This site on the cryptic polo box 1 domain of Nematostella vectensis PLK4 kinase poses a mixed chemical problem. Acidic loops, a basic strand, exposed backbone and nonpolar helix side chains all face one antibody Fv, and any polar group it buries needs a partner in place of water.

Target sequence: SLGELTEPLNAERLRPIRQKTRNAVVSITDEAEVCLEFLQQKGGQSIVTEVIRIASNGMKISVYQPSEAEKVLGSEPPLPPSAGNGSYLFPSLPSKYWKKYKYAAKFVQLVRKL

Starting Fv: VH: QVQLVQSGAEVKKPGASVKVSCKASGYTFTSFYIHWVRQAPGQGLEWIGYIKPKKGRTYYNQKFKNRVTMTRDTSTSTAYMELSRLRSEDTAVYYCARDILSDKENPLILDIWGQGTTLTVSS VL: DIQMTQSPSSLSASVGDRVTITCKASQSVTNEFGNYLNWYQQKPGKAPKLLIYAASNLQSGVPSRFSGSGSGTDFTLTISPVQAEDFATYYCQQNLDGIYTFGAGTKLELK

Predicted structure:
């Protein structure tokens, strides 16, 4: 369980949005997936160091590092690489990702209120 | 150095088509959206649409949906806009522009623009 | 669709003046995440250049004599003091709905 979260997030039918925060970018994609891009500042550029991509029904979570070509922050989240992804289901999400998942869930609730 | 370089001026007759190119350099082409915006002589800016280069998905202003096609070639880092069934009112300068998330806030912004391509449609 | 109305369509000013350009949206372009309203400057024969994003943030390299304000449906661009190089056309632009809508433009002419 993810502490207070008993159900996975649900982003189905939400319109795309992309929101920069202090150290991350939160997006809802064309496919209604929720993406967190974590940032590090290097040489005046925002570099994406890790992506957490959550399926629209909240059940599948992919964790990956972007390729070298995609690490500079762009208009949309980097795609998962063909190999090297961590892949988890909501009930089995490692505890190190729980706060990040909860943040995504709260973001979805906020966006759903319009 | 980040830049967008467009193809040269075009003169067309009504009923023809035109294809304008926009070559990106200095950045990873597939990571940023490319918009097309036009400006008729003495008039304001009019948004035509954009392409997401990674998968080629497009979004068009409904005014142009039946006549515009946007494509890209990721191997040459080039975006294309084709406008068909040309009319005299399509006479304009056509710009491509890169879409980027701003450094402090949320709206996407058009930070780098091409130099423009002049299209003249006349009998 | 969201419509953007700029006023005035043109104005004349002297160097040193304070000018204000307004932009009105047909519906709010503000939500919990901010203002989806940007300002561009375009000089004759040149591509537009971003001045202000999210209503009030100055783009890098833009002089501090430019400022923006507003929220919801009503926005302003202020230039104070006007300099000779500010002769140009100014456009507001919204993208809250994923559609990019520009105002018709305001031409600033030096007296």
């Amino acid at each position: 369980s993810l502490g207070e979260l008993t159900e996975p997030l649900n982003a189905e039918r939400l319109r795309p949005i992309r929101q920069k925060t202090r150290n991350a970018v939160v997006s809802i994609t064309d496919e209604a997936e929720v993406c967190l891009e974590f940032l590090q500042q290097k040489g005046g550029q925002s570099i994406v160091t890790e992506v957490i991509r959550i399926a629209s029904n909240g059940m599948k979570i992919s964790v990956y590092q972007p390729s070298e070509a995609e690490k500079v922050l762009g208009s949309e989240p980097p795609l998962p690489p063909s190999a090297g992804n961590g892949s988890y289901l909501f009930p089995s999400l490692p505890s190190k990702y729980w706060k990040k998942y909860k943040y995504a869930a709260k973001f979805v609730q906020l966006v759903r209120k319009l | 150095q980040v830049q967008l370089v467009q193809s040269g001026a075009e003169v067309k007759k009504p009923g023809a088509s035109v294809k304008v190119s926009c070559k990106a350099s200095g950045y990873t082409f597939t990571s940023f959206y490319i918009h097309w915006v036009r400006q008729a002589p003495g008039q304001g800016l009019e948004w035509i649409g954009y392409i997401k280069p990674k998968k080629g998905r497009t979004y068009y202003n409904q005014k142009f949906k039946n006549r515009v096609t946007m494509t890209r070639d990721t191997s040459t880092s080039t975006a294309y806009m084709e406008l068909s069934r040309l009319r005299s009112e399509d006479t304009a300068v056509y710009y491509c522009a890169r879409d980027i998330l701003s450094d402090k806030e949320n709206p996407l912004i058009l930070d780098i623009w091409g130099q423009g391509t002049t299209l003249t449609v006349s009998s | 669709d969201i419509q953007m109305t700029q006023s005035p369509s043109s104005l004349s000013a002297s160097v040193g003046d304070r000018v204000t350009i307004t932009c009105k949206a047909s519906q709010s372009v503000t939500n919990e995440f901010g203002n989806y309203l940007n300002w561009y400057q375009q000089k004759p024969g040149k591509a537009p250049k971003l001045l202000i994003y999210a209503a009030s943030n100055l783009q890098s390299g833009v002089p501090s004599r430019f400022s923006g304000s507003g929220s919801g449906t009503d926005f302003t661009l202020t230039i104070s003091p006007v300099q000779a190089e500010d002769f140009a056309t100014y456009y507001c632009q919204q993208n809250l709905d994923g559609i990019y809508t520009f105002g018709a433009g305001t031409k600033l002419e030096l007296k």

The structures and changes in binding described here come from computation, not measurement. Numbering is sequential along each chain. Binder residues carry the label VH or VL, and unlabelled residues belong to the target. Each trial modifies the incumbent, the best design so far.

## Trial 1: VH 33 and 57, VL 36

With VH Tyr33Leu/Arg57Lys and VL Tyr36Trp, computed binding goes down sharply, and the starting design stays. In that design VH Tyr33 lies against Ser75 and hydrogen-bonds to Glu76, VH Arg57 pairs with Asp30, and VL Tyr36 grazes Gln19. Leucine lacks the ring and hydroxyl, which may matter, but the variant cannot be placed reliably and no replacement is isolated.

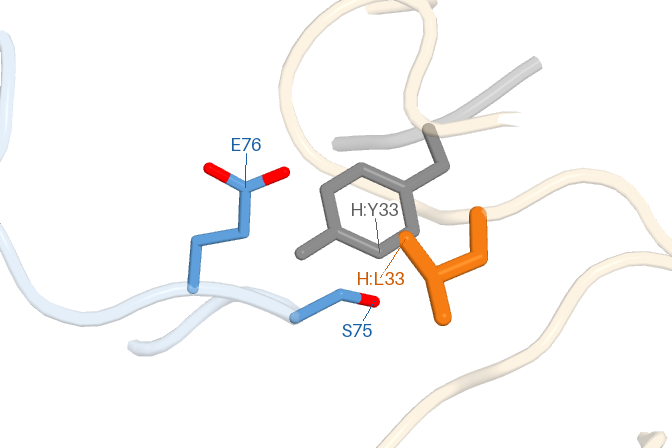
VH Tyr33Leu, with the old side chain in gray, the new one in orange, and target Ser75 and Glu76 in blue. These views use one predicted model apiece and draw its polar contacts as dashes; the text counts only contacts that most of the models share.

## Trial 2: VH 32, 54 and 55

VH Phe32Val/Lys54Arg/Lys55Arg is computed to be unfavorable and is set aside. VH Arg54 adds a salt bridge to Glu76 and VH Arg55 one to Glu31, but valine gives up the ring's packing against Leu73 and Gly74. That loss, with reduced contact at Asp30, may outweigh the new ion pairs.

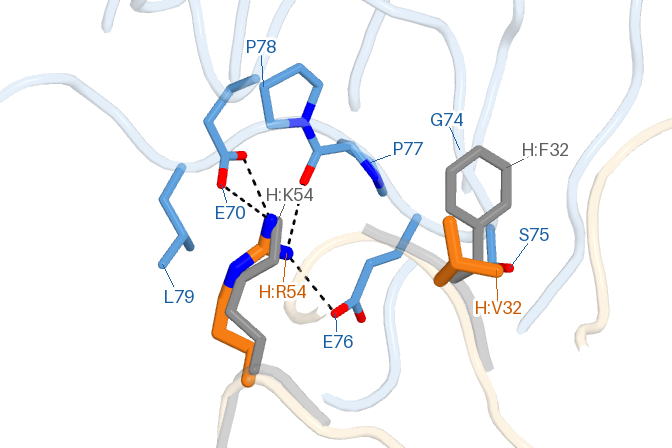
VH Phe32Val/Lys54Arg beside target Glu70 and Gly74 through Leu79.

## Trial 3: VH 31, 52 and 54

Predicted affinity rises with VH Ser31Asn/Lys52Arg/Lys54Arg, which becomes the incumbent. Where lysine pairs only with Asp30, VH Arg52 also reaches Glu31 and Glu76. VH Arg54 trades Glu70 for Glu76 and the Pro77 backbone, though it approaches the positive Arg53, and VH Asn31 extends backbone bonding to Glu76. Arginine's broad guanidinium group plausibly suits these clustered carboxylates, but the credit cannot be divided.

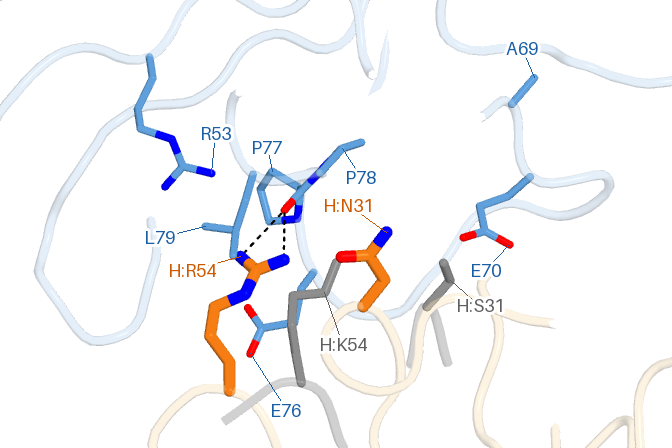
VH Ser31Asn/Lys54Arg with target residues including Arg53, Glu70, Glu76 and Pro77.

## Trial 4: VH 102

VH Ser102Thr weakens the modelled interaction, so the incumbent stands. Either side chain only brushes Lys20 and Leu73. Elsewhere, Glu70 loses VH Thr28 and VH Phe32 as partners while gaining VH Asn31. The contacts offer no clear explanation.

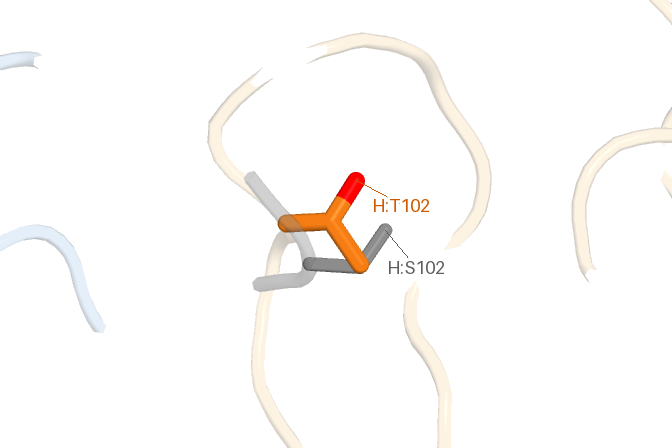
VH Ser102Thr, with no target residue near enough to draw.

## Trial 5: VH 32, 55 and 57

VH Phe32Val/Lys55Arg/Arg57Tyr is predicted to be severely damaging and is dropped. No dependable complex emerges. In the incumbent, VH Phe32 covers Glu70, Val72 and Gly74, VH Lys55 skims Glu31, and VH Arg57 pairs with Asp30. Removing both an aromatic surface and a complementary charge is a plausible cause.

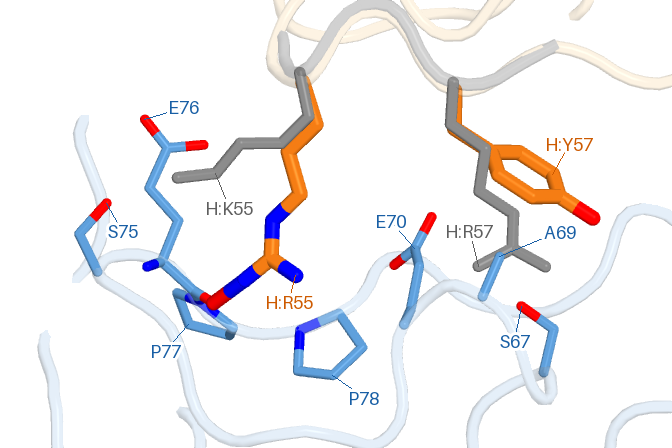
VH Lys55Arg/Arg57Tyr near target Glu70, Ser75 and Glu76, with the old binder laid onto the new pose.

## Trial 6: VH 54 and 101, VL 33

Predicted affinity falls steeply with VH Arg54Trp/Leu101Asn and VL Phe33Tyr, leaving the incumbent in place. The variant's binding geometry is uncertain. Tryptophan cannot reproduce the VH Arg54 salt bridge to Glu76, and asparagine seems ill suited to Val25 and Leu73, where VH Leu101 rests. The VL replacement adds a hydroxyl to a ring that meets Gln19.

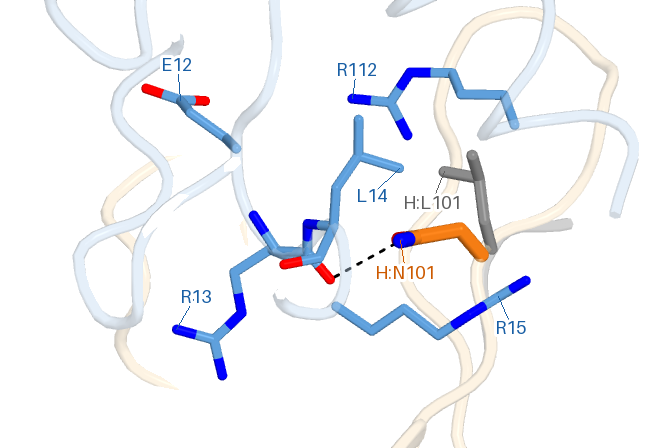
VH Leu101Asn near target Glu12 through Arg15 and Arg112, with the old binder laid onto the new pose.

## Trial 7: VH 52, 99 and 106

For VH Arg52Ser/Asp99Glu/Asn106Ser, computed binding probably goes down, and the incumbent is kept. VH Ser52 offers a hydrogen bond to Glu76 in place of arginine's salt bridges, and VH Ser106 lets go of Gln19 and Lys20. VH Glu99 adds a bond to Ser75 and VH Lys55 picks up Asp30 and Glu31, perhaps compensating in part.

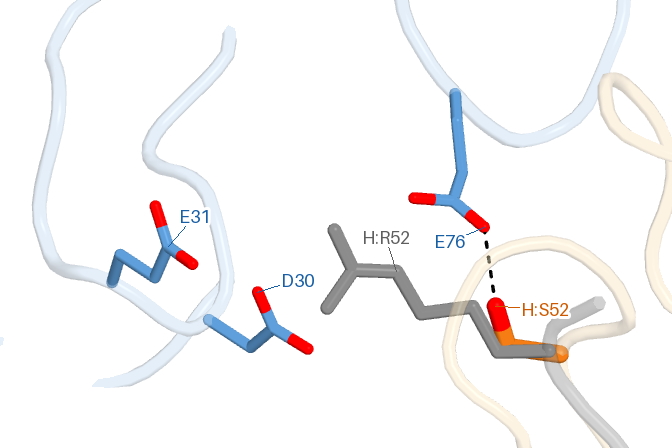
VH Arg52Ser with target Asp30, Glu31 and Glu76.

## Trial 8: VH 100 and 106, VL 97

VH Ile100Thr/Asn106Ser with VL Asp97Arg is predicted to be slightly advantageous, and all three are carried forward. The contacts do not explain why. VH Thr100 gives up packing against Val72, VH Ser106 only grazes Gln19, and VL Arg97 brings a like charge near Arg15. New hydrogen bonds, including VH Asn31 to Glu70 and VH Tyr33 to the Ser75 backbone, may offset these apparent costs.

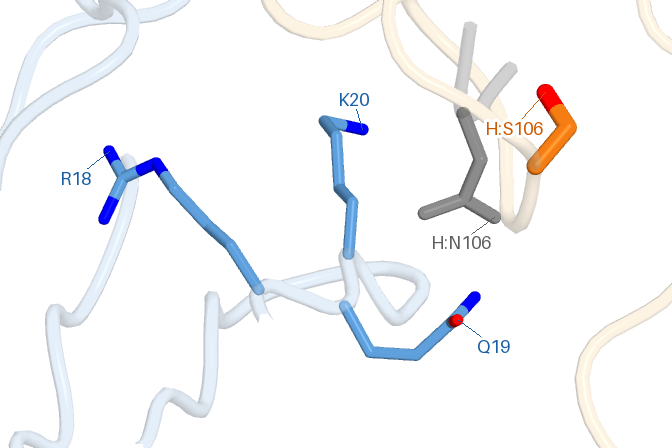
VH Asn106Ser alongside target Arg18, Gln19 and Lys20.

## Trial 9: VH 102

On this background VH Ser102Thr makes the modelled interaction stronger and joins the incumbent. The residue itself still hardly meets the target, but VH Leu101 gains packing against Lys20, and VH Glu105 settles against Arg22 and bonds to its backbone. Branched threonine may shape CDR-H3 in a way that depends on its neighbors, which would fit the opposite result in trial 4.

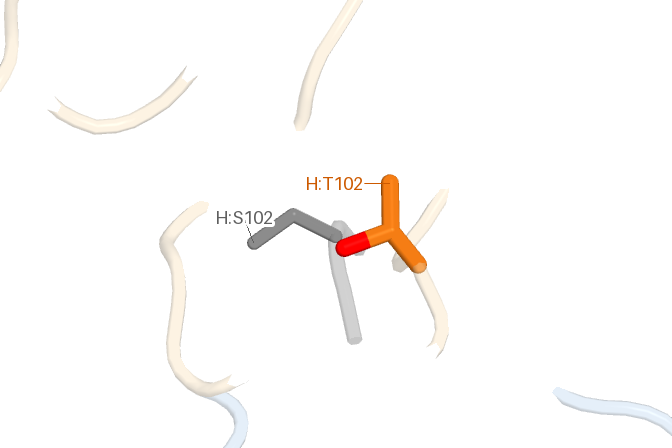
VH Ser102Thr, with no target residue within drawing range.

## Trial 10: VH 31, 102 and 105

VH Asn31Ser/Thr102Asp/Glu105Thr is computed to be highly unfavorable and is not kept. VH Ser31 retains the backbone bonds but loses the bond to Glu70, while VH Asp102 remains peripheral. Short, neutral VH Thr105 abandons Thr21 and Arg22, salt bridge included, a likely contributor that is not tested alone.

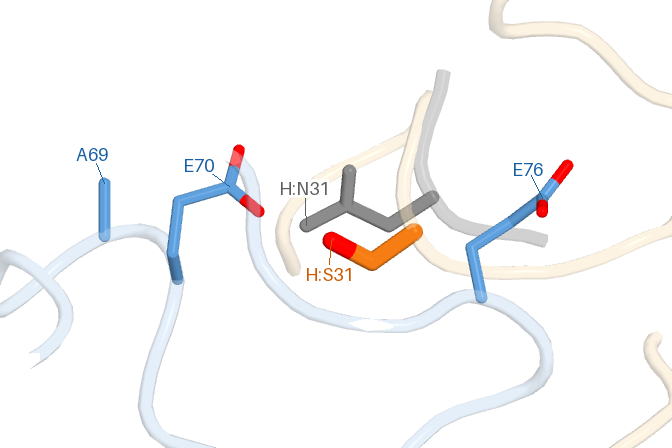
VH Asn31Ser with target Ala69, Glu70 and Glu76.

## Trial 11: VH 33, 99 and 101

Computed binding goes down with VH Tyr33Leu/Asp99Thr/Leu101Ile, and the incumbent holds. VH Leu33 and VH Thr99 still bond to Ser75 through their backbones, but tyrosine's packing against Glu76 and its bond to the Ser75 backbone disappear. VH Ile101 keeps leucine's partners and adds Gln19, while the VH Glu105 salt bridge to Arg22 breaks. Either set of losses could contribute.

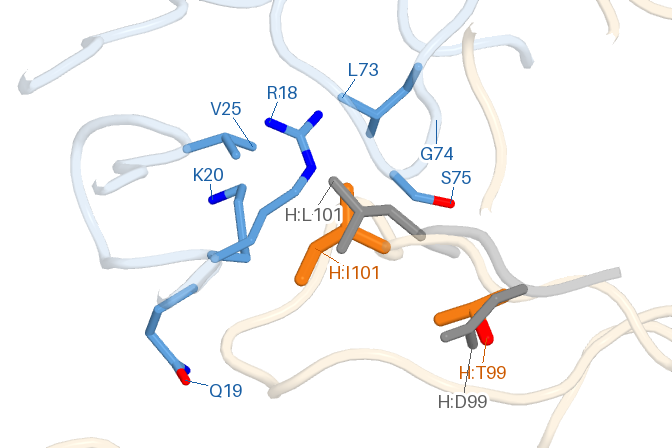
VH Asp99Thr/Leu101Ile with target Arg18 through Lys20, Val25 and Leu73 through Ser75.

## Trial 12: VH 101

VH Leu101Ile alone lowers predicted affinity, so leucine stays. Isoleucine still touches Arg18, Lys20 and Val25 but misses Leu73. As in trial 11, VH Asp103 loses its backbone bond to Lys20 and VH Glu105 its salt bridge to Arg22, suggesting that branching nearer the backbone here disturbs the adjoining loop.

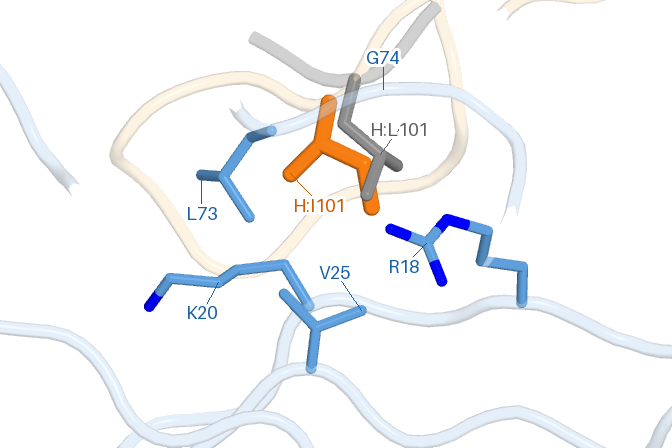
VH Leu101Ile among target Arg18, Lys20, Val25, Leu73 and Gly74.

## Trial 13: VH 52, 55 and 100

The modelled interaction gets much weaker with VH Arg52Ser/Lys55Arg/Thr100Phe, which is discarded. The variant has no trustworthy placement. Serine cannot supply the VH Arg52 salt bridges to Asp30 and Glu76, yet trial 7 includes it with a milder result. Added bulk beside Leu73 through Ser75, or replacing the VH lysine that pairs with Glu31, may therefore contribute.

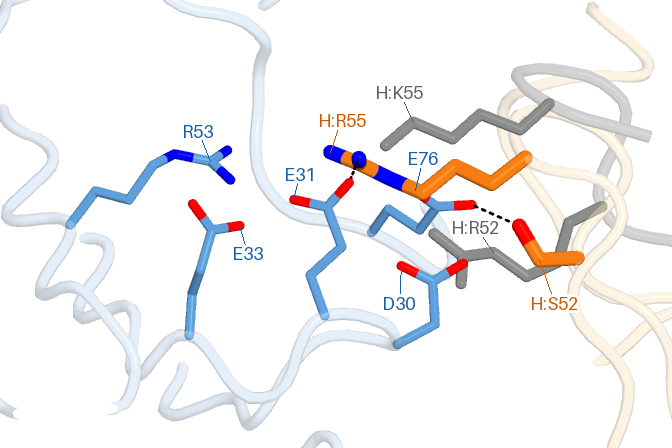
VH Arg52Ser/Lys55Arg with target Asp30, Glu31, Glu33, Arg53 and Glu76.

## Trial 14: VH 31, 32 and 107

VH Asn31Ser/Phe32Asp/Pro107Ile is predicted to be very damaging, and the incumbent remains. Without a reliable complex, only the old contacts offer clues. Aspartate would put a charge where VH Phe32 covers Leu73 and Gly74, and serine may lose Glu70 again. VH Pro107 scarcely reaches Arg18 and Gln19 but may constrain its loop.

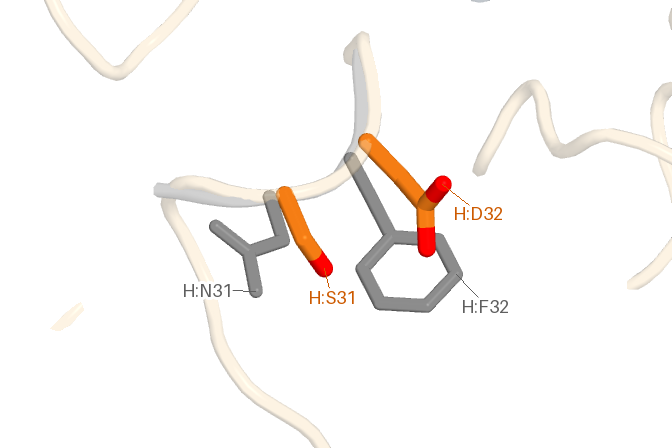
VH Asn31Ser/Phe32Asp, with the old binder laid onto the new pose and no target residue near enough to draw.

## The design and the site

The best design is that of trial 9, with predicted binding far stronger than the start's. It carries VH Ser31Asn/Lys52Arg/Lys54Arg/Ile100Thr/Ser102Thr/Asn106Ser and VL Asp97Arg.

Final Fv: VH: QVQLVQSGAEVKKPGASVKVSCKASGYTFTNFYIHWVRQAPGQGLEWIGYIRPRKGRTYYNQKFKNRVTMTRDTSTSTAYMELSRLRSEDTAVYYCARDTLTDKESPLILDIWGQGTTLTVSS VL: DIQMTQSPSSLSASVGDRVTITCKASQSVTNEFGNYLNWYQQKPGKAPKLLIYAASNLQSGVPSRFSGSGSGTDFTLTISPVQAEDFATYYCQQNLRGIYTFGAGTKLELK

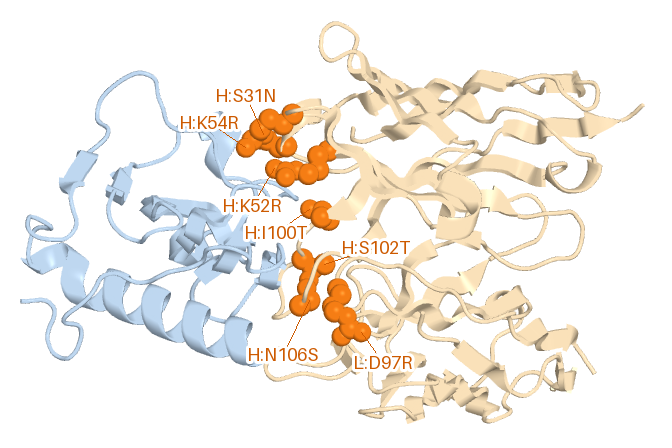
The final complex, with the target pale blue, the binder pale orange and side chains that differ from the start as orange spheres.

The predictions favor a basic CDR-H2 facing Asp30, Glu31 and Glu76, with arginine at VH 52, 54 and 57 and lysine at VH 55. Along Glu70 to Glu76 they favor a hydrogen-bonding amide at VH 31 and aromatic rings at VH 32 and 33, while VL Phe33 covers the nonpolar patch of Ile17, Phe107, Leu110 and Leu114. These preferences rest on contacts and grouped replacements.

In CDR-H3, single replacements support leucine over isoleucine at VH 101, and threonine at VH 102 only once the trial 8 replacements are present. VH Glu105 appears to supply the reach and charge that Arg22 needs. The predictions argue against combinations that remove the CDR-H1 rings, strip positive charge from CDR-H2, make VH 101 polar or shorten VH Glu105.